# Designing a minibinder against a DUF2190 family protein

Our target is a DUF2190 family protein from the TACK group.

Target sequence: MPVVTVKHTFILNRVKGRNMLFIWADAEVADGENIYARDLGLKTIYDAEVHSNDANINASGTVIRPGSYDNYITVYGSDVSGTVAVAAGSFSAIVKAIGI

Starting binder: MSDGVRRLGYELKDGQPVIYVEPENEEAYEVVFKIIREISDEVENPDVSAEELMELLEEKLEELEQ

Here is the predicted structure of the unmutated complex.
């Protein structure tokens, strides 16, 4: 289960419509784990980026929006050592998410 | 305060900083959003104060007034 720590929240106020939030967080997470909108203080994730804080781990994230459910980021990570990459266990990640 | 932004500030909610920005219009909104993204790319690590982030935001907004 991911451990998500929101470090900064930017609220972009709009004259009409909903405010947009930019969330900047740290996470402890493993390959294939999901970070949910509620973990980031969001109702809906529109877009996200996942980066690794560990030098030997390549990381990315994909936003999954299943309609009437909370959307989430599926995190992917691989440990890159020598010429072979393998699915990463728990690692330190940086998460940037945009939503409402 | 730079043109295109009516209000910029932060407050602590349960000890966590929240930065708020009030763009004047939709064009400014898109610009501010890009700037926040740029700052996050340049700083890389979120272990930075809200005050420092606001200074960076103000600096980049000033650059656009040229």
């Amino acid at each position: 289960m991911p451990v998500v720590t929101v470090k900064h929240t930017f609220i972009l106020n709009r004259v009409k419509g909903r405010n947009m939030l930019f969330i900047w967080a740290d996470a402890e997470v493993a390959d294939g784990e999901n970070i949910y909108a509620r973990d980031l203080g969001l109702k809906t994730i529109y877009d996200a980026e996942v980066h690794s804080n560990d030098a030997n781990i390549n990381a990315s994230g994909t936003v999954i929006r299943p309609g009437s459910y909370d959307n989430y980021i599926t995190v992917y990570g691989s440990d890159v050592s020598g010429t072979v990459a393998v699915a990463a266990g728990s690692f330190s990640a940086i998460v940037k998410a945009i939503g409402i | 305060m730079s043109d295109g932004v009516r209000r910029l500030g932060y407050e602590l909610k349960d000890g966590q900083p929240v930065i708020y920005v009030e763009p004047e219009n939709e064009e400014a909104y898109e610009v501010v959003f890009k700037i926040i993204r740029e700052i996050s790319d340049e700083v890389e690590n979120p272990d930075v104060s809200a005050e420092e982030l606001m200074e960076l935001l103000e600096e980049k907004l000033e650059e656009l007034e040229q």

Every structure and outcome here is a prediction, with no affinity measurement behind it.

## Round 1: Arg37Tyr, Ser40Thr

With these two mutations in the binder's first helix, the modelled interface improves. Arg37 only grazed the target, whereas Tyr37 rests against target Phe22 and Glu49. Thr40 keeps serine's packing on target Phe22, Trp24 and Lys96, and a hydrogen bond to that lysine. A ring and an extra methyl plausibly suit this aromatic surface, and we carry both forward.

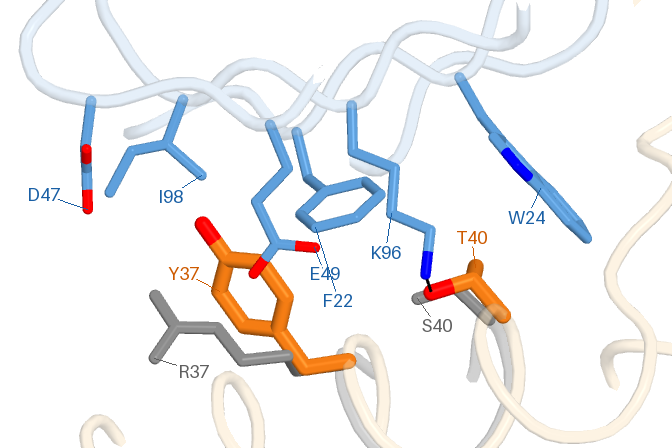
Arg37Tyr and Ser40Thr near target Phe22, Trp24, Glu49 and Lys96, with old side chains gray, new ones orange and target residues blue. In every panel, a dashed line is a polar contact in that particular model; a bond that most other predictions lack is treated as absent in the text.

## Round 2: Val21Ile, Tyr37Phe, Val48Pro, Ser49Leu

This set is predicted to weaken binding sharply, and no reliable complex emerges. In the running best, binder Val21 and Val48 make backbone hydrogen bonds to the target. Proline lacks an amide hydrogen and could disturb the loop at 48, but we cannot separate that from Tyr37's lost hydroxyl or the other changes.

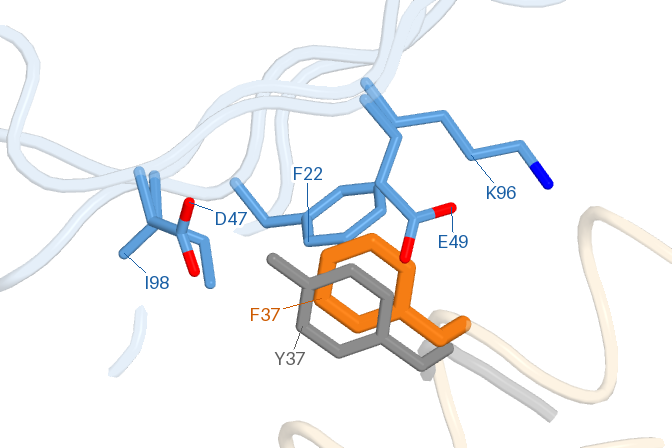
Tyr37Phe, with target Phe22, Glu49 and Lys96.

## Round 3: Pro17Asn, Tyr29Trp, Leu53Tyr, Leu57Met

Here the design badly underperforms in silico, and its placement is uncertain. Binder Tyr29 lay against target Leu12, Arg14 and Met20, while the other three replaced residues covered target His8, Phe10 and Trp24. Larger rings may crowd these sites.

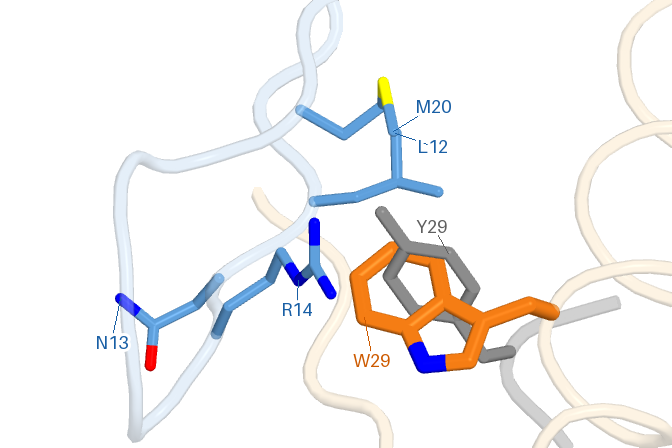
Tyr29Trp beside target Leu12, Arg14 and Met20.

## Round 4: Gln16Glu, Tyr20Phe, Glu44Asp, Pro46Gln

The modelled interface deteriorates greatly. Binder Pro46 nestled against target Lys7, Trp24 and Ile94, with a backbone hydrogen bond to His8; glutamine merely brushes Lys7. Binder residue 16 also leaves target Val6. Asp44 gains a salt bridge to target Lys96, apparently too little compensation.

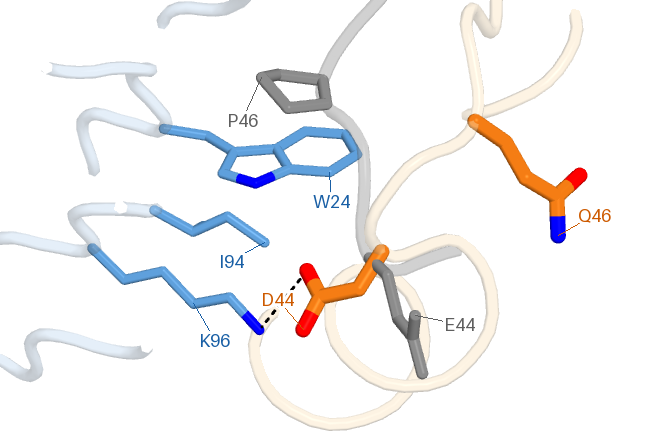
Pro46Gln and Glu44Asp near target Trp24, Ile94 and Lys96, with the old binder laid onto the new pose.

## Round 5: Met1Ser, Tyr29Phe, Glu44Gly, Asn45Asp

This variant outperforms the running best in silico and replaces it. Binder Phe29 gives up a hydrogen bond to target Arg14 but still packs against Leu12, Arg14 and Met20, so the hydroxyl looks dispensable. Binder positions 1, 44 and 45 make little or no contact, leaving the gain without a clear explanation.

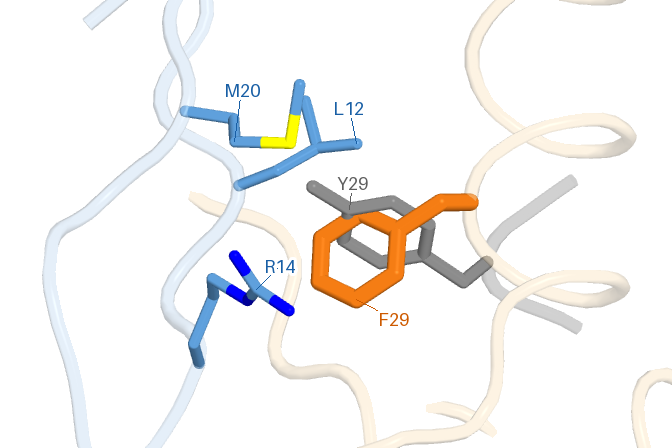
Tyr29Phe among target Leu12, Arg14 and Met20.

## Round 6: Ile19Val, Leu64Ala

The pair is predicted to weaken binding. Residue 19 sits on the binder strand that pairs with the target, and its backbone partners shift from target Ile11 and Asn13 to Thr9 and Ile11. Isoleucine shows that pairing in other models too, so it explains little. Binder Leu64 lies off the interface, though trimming either side chain might loosen the binder's core.

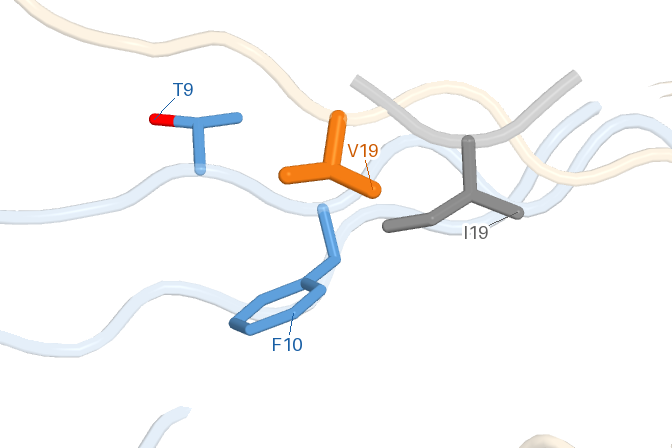
Ile19Val near target Thr9 and Phe10, with the old binder superimposed on the new pose.

## Round 7: Ile19Val, Pro23Ser, Phe29Tyr, Leu53Trp

These mutations bring a steep deterioration of the modelled interface. Binder Val19 touches target Phe10 but loses its backbone hydrogen bonds. Binder Tyr29 no longer reaches target Met20, and Trp53 in the second helix loses target His8. The damage appears spread across the interface.

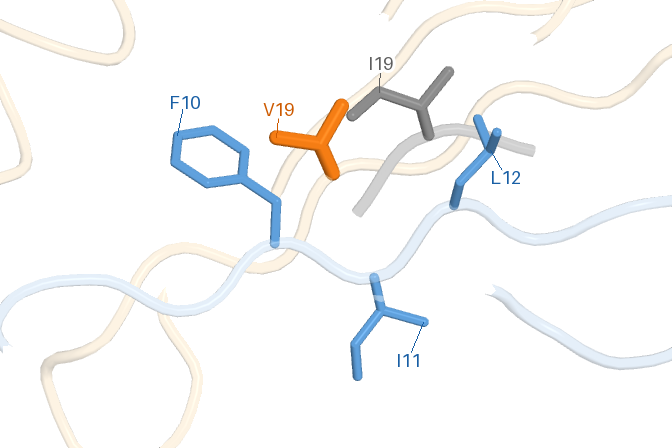
Ile19Val beside target Phe10, Ile11 and Leu12.

## Round 8: Ile19Val, Phe33Leu, Met54Leu, Leu61Ile

This combination underperforms in silico. Binder Phe33 reached from the first helix to target Leu12, Met20, Phe22 and Ile98; the smaller leucine retains only Ile98. Binder Val19 pairs with target Ile11 alone, and positions 54 and 61 stay clear of the target. Either lost packing or poorer strand pairing could matter.

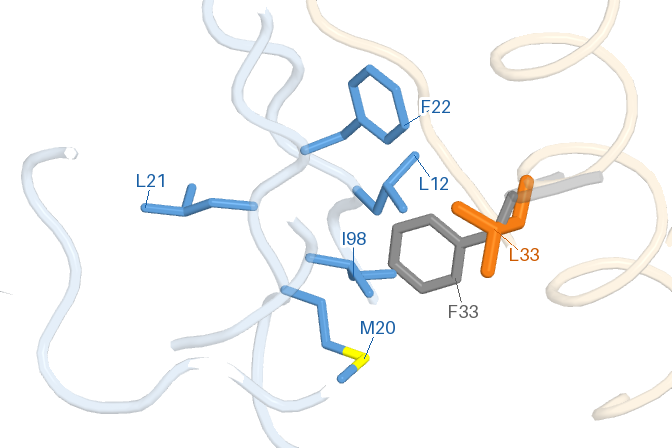
Phe33Leu, with target Leu12, Met20, Phe22 and Ile98.

## Round 9: Ile19Leu, Tyr20Phe

With both mutations on the pairing strand, predicted binding weakens. Binder Leu19 bonds to the backbone of target Thr9 and Ile11 and packs on Phe10, but Phe20 only skims target Asn13, where tyrosine rested. Leucine also favors strands less than isoleucine does, which may contribute.

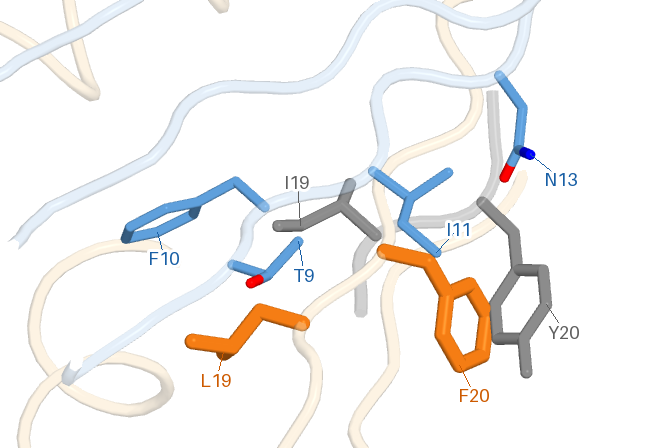
Ile19Leu and Tyr20Phe along target Thr9, Phe10, Ile11 and Asn13, with the old binder overlaid on the new pose.

## Round 10: Ile19Asp, Tyr20Leu, Ile36Val, Asp41Gln

The modelled interface deteriorates. Binder Asp19 loses the backbone pairing, Leu20 loses contact, and Val21 releases target Asn13. Aspartate is a poor strand former and may be fraying this edge. On the helix, binder Val36 still covers target Phe10 and Phe22, and Gln41 gains a hydrogen bond to target Lys96, without rescuing the design.

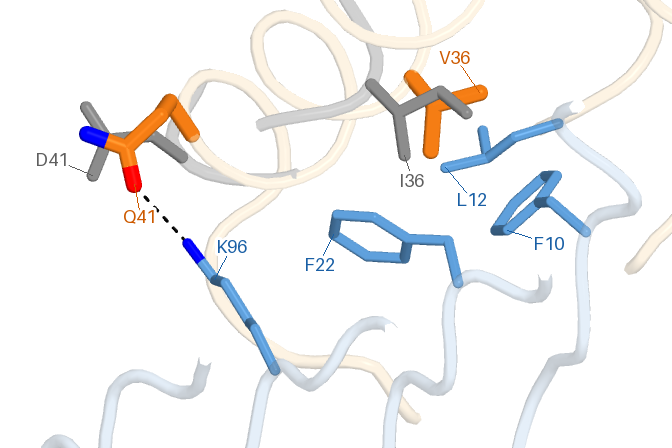
Ile36Val and Asp41Gln near target Phe10, Leu12, Phe22 and Lys96.

## Round 11: Val21Tyr, Ile36Tyr

The double tyrosine variant underperforms in silico. Binder residue 21 keeps its backbone bond to target Asn13. Binder Tyr36 retains target Phe10 and Phe22, adding packing on Lys96 and a hydrogen bond to the Ile23 backbone. These contacts do not explain the decline, although the bulky rings might introduce strain.

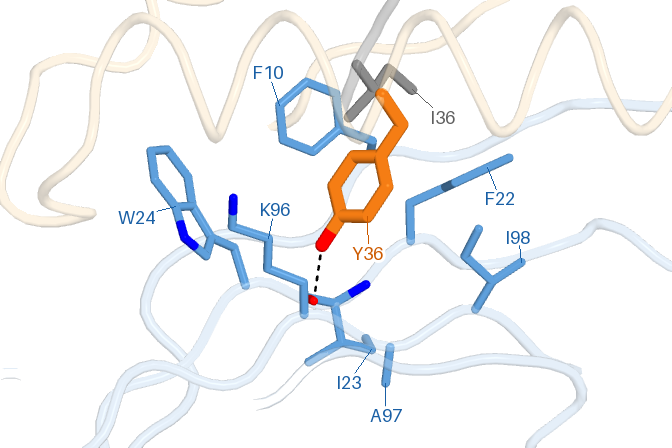
Ile36Tyr among target Phe10, Phe22, Ile23 and Lys96.

## Round 12: Ile19Val, Leu53Met

Predicted binding weakens considerably. Binder Val19 preserves the backbone pairing, while Met53 keeps target Phe10 and Trp24 but loses His8. Tryptophan at 53 lost that contact too, suggesting that leucine's compact, branched shape fits here. Still, neither substitution is tested without Ile19Val.

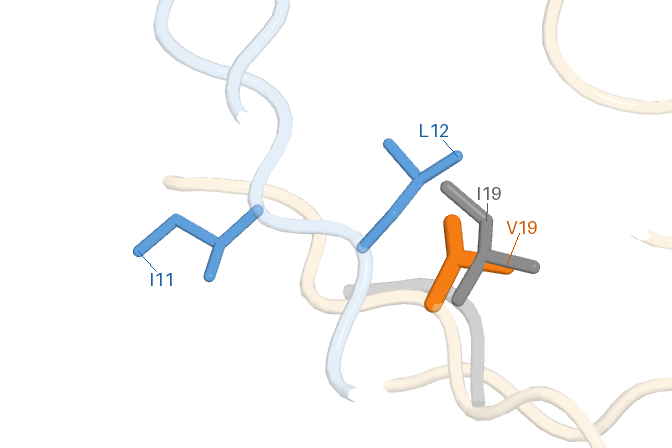
Ile19Val next to target Ile11 and Leu12.

## Round 13: Gln16Leu, Val21Tyr, Val43Tyr, Pro46Trp

This design falls far behind in silico, with no trustworthy docking position. Binder Val43 and Pro46 both sat against target Trp24, and large aromatics may not fit there. The changes at binder 16 and 21, beside target Ile11 and Asn13, could also contribute.

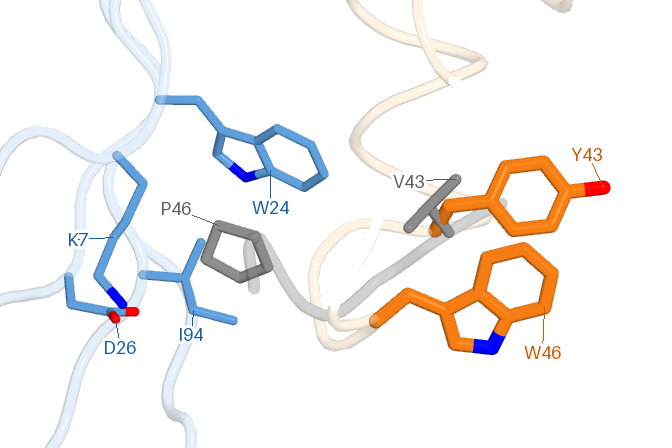
Val43Tyr and Pro46Trp near target Lys7, Trp24 and Ile94, with the variant laid onto the earlier design's pose.

## Round 14: Ile36Gln, Tyr37Arg, Gly44Met, Ala50Pro

The modelled interface deteriorates severely, leaving no dependable pose. Binder Ile36 covered target Phe10 and Phe22, and Tyr37 lay against Phe22, Glu49, Lys96 and Ile98. Polar replacements probably suit this largely hydrophobic patch poorly, though the loop methionine and second-helix proline cloud the interpretation.

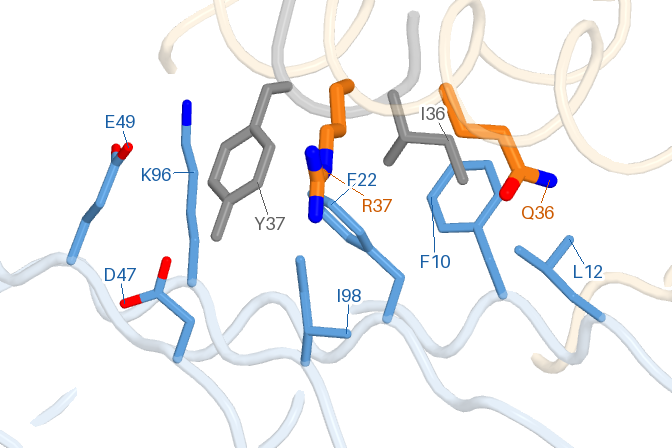
Ile36Gln and Tyr37Arg facing target Phe10, Phe22, Glu49 and Ile98.

## Round 15: Tyr20Phe, Phe29Gly, Asp41Gly, Pro46Gly

We see a large drop in predicted binding. Binder Gly29 gives up nearly all the ring's contact with target Leu12, Arg14 and Met20. Binder Gly46 keeps the backbone bond to target His8 but loses the packing on Lys7, Trp24 and Ile94. Glycines may also destabilize the first helix.

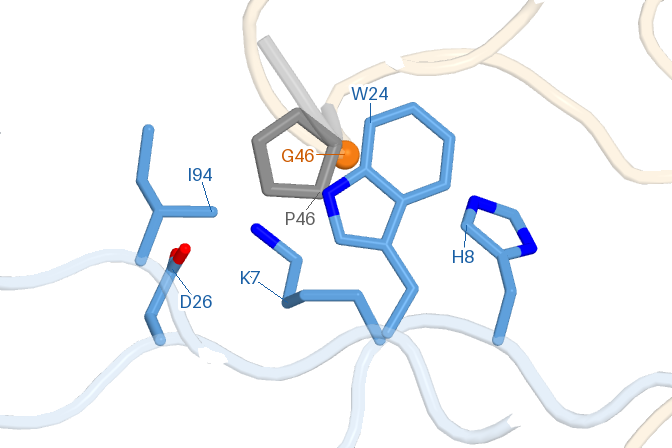
Pro46Gly, with target Lys7, His8, Trp24 and Ile94.

## Round 16: Asp3Arg, Lys13Arg, Phe33Leu, Glu42Asp

The variant outperforms the running best in silico, and we keep all four mutations. Binder Leu33 again retains only target Ile98, binder Arg13 grazes target Ile11, and positions 3 and 42 make no lasting contact. Binder Asp45 gains a hydrogen bond to target Asn53, but so it did in losing designs. The contacts leave this gain unexplained, though they suggest Phe33Leu need not have caused round 8's decline.

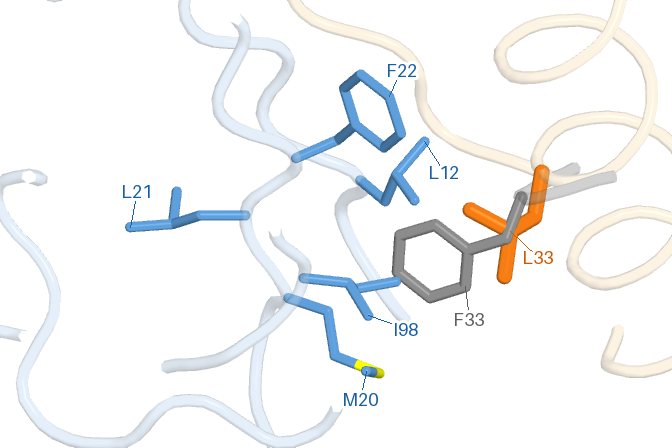
Phe33Leu near target Leu12, Met20, Phe22 and Ile98.

## Round 17: Ile19Ala, Glu24Gln, Phe29Leu, Ile36Leu

The modelled interface deteriorates markedly. Binder Ala19 and Leu36 preserve their predecessors' contacts, and position 24 hardly participates. However, binder Leu29 loses target Arg14, while binder Val21 and Glu22 let go of target Asn13. Smaller side chains at 19 and 29 may leave this end of the interface poorly supported.

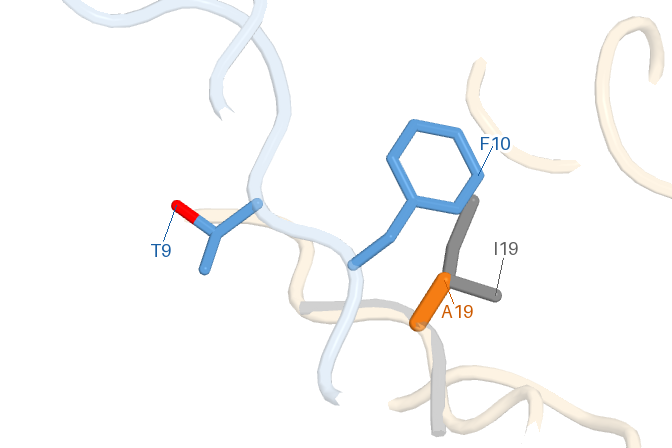
Ile19Ala beside target Thr9 and Phe10.

## The final design

The best design overall comes from round 16 and combines the mutations of rounds 1, 5 and 16. It far outperforms the start in silico, with a confidently predicted interface.

Final binder: SSRGVRRLGYELRDGQPVIYVEPENEEAFEVVLKIIYEITDDVGDPDVSAEELMELLEEKLEELEQ

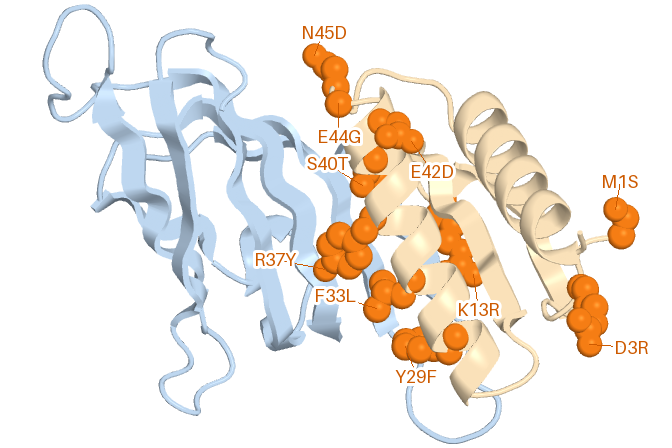
The final complex, with the target pale blue, the binder pale orange and side chains that differ from the start as orange spheres.

## What this target wants from a binder

Since mutations always come in groups, these preferences are inferences. First, the predictions favor a binder strand pairing through positions 19 and 21 with target Thr9, Ile11 and Asn13. Keep the beta-branched Ile19 and Val21, with Tyr20 between them; every design replacing any of these underperforms.

Second, they favor a largely hydrophobic helix face. Binder position 29 suits phenylalanine against target Leu12, Arg14 and Met20, with binder Glu26 forming a salt bridge to Arg14. Position 33 accepts leucine or phenylalanine. Binder Ile36 and Tyr37 cover target Phe22, and the small Thr40 packs there while hydrogen bonding to target Lys96.

Third, they favor compact nonpolar residues around target His8 and Trp24: binder Val43, Pro46, Val48 and Leu53.

The predictions disfavor larger aromatics at these snug sites, glycine in place of packing side chains, and polar residues at binder 19 or 36. An extra salt bridge or hydrogen bond is no assurance of better predicted binding.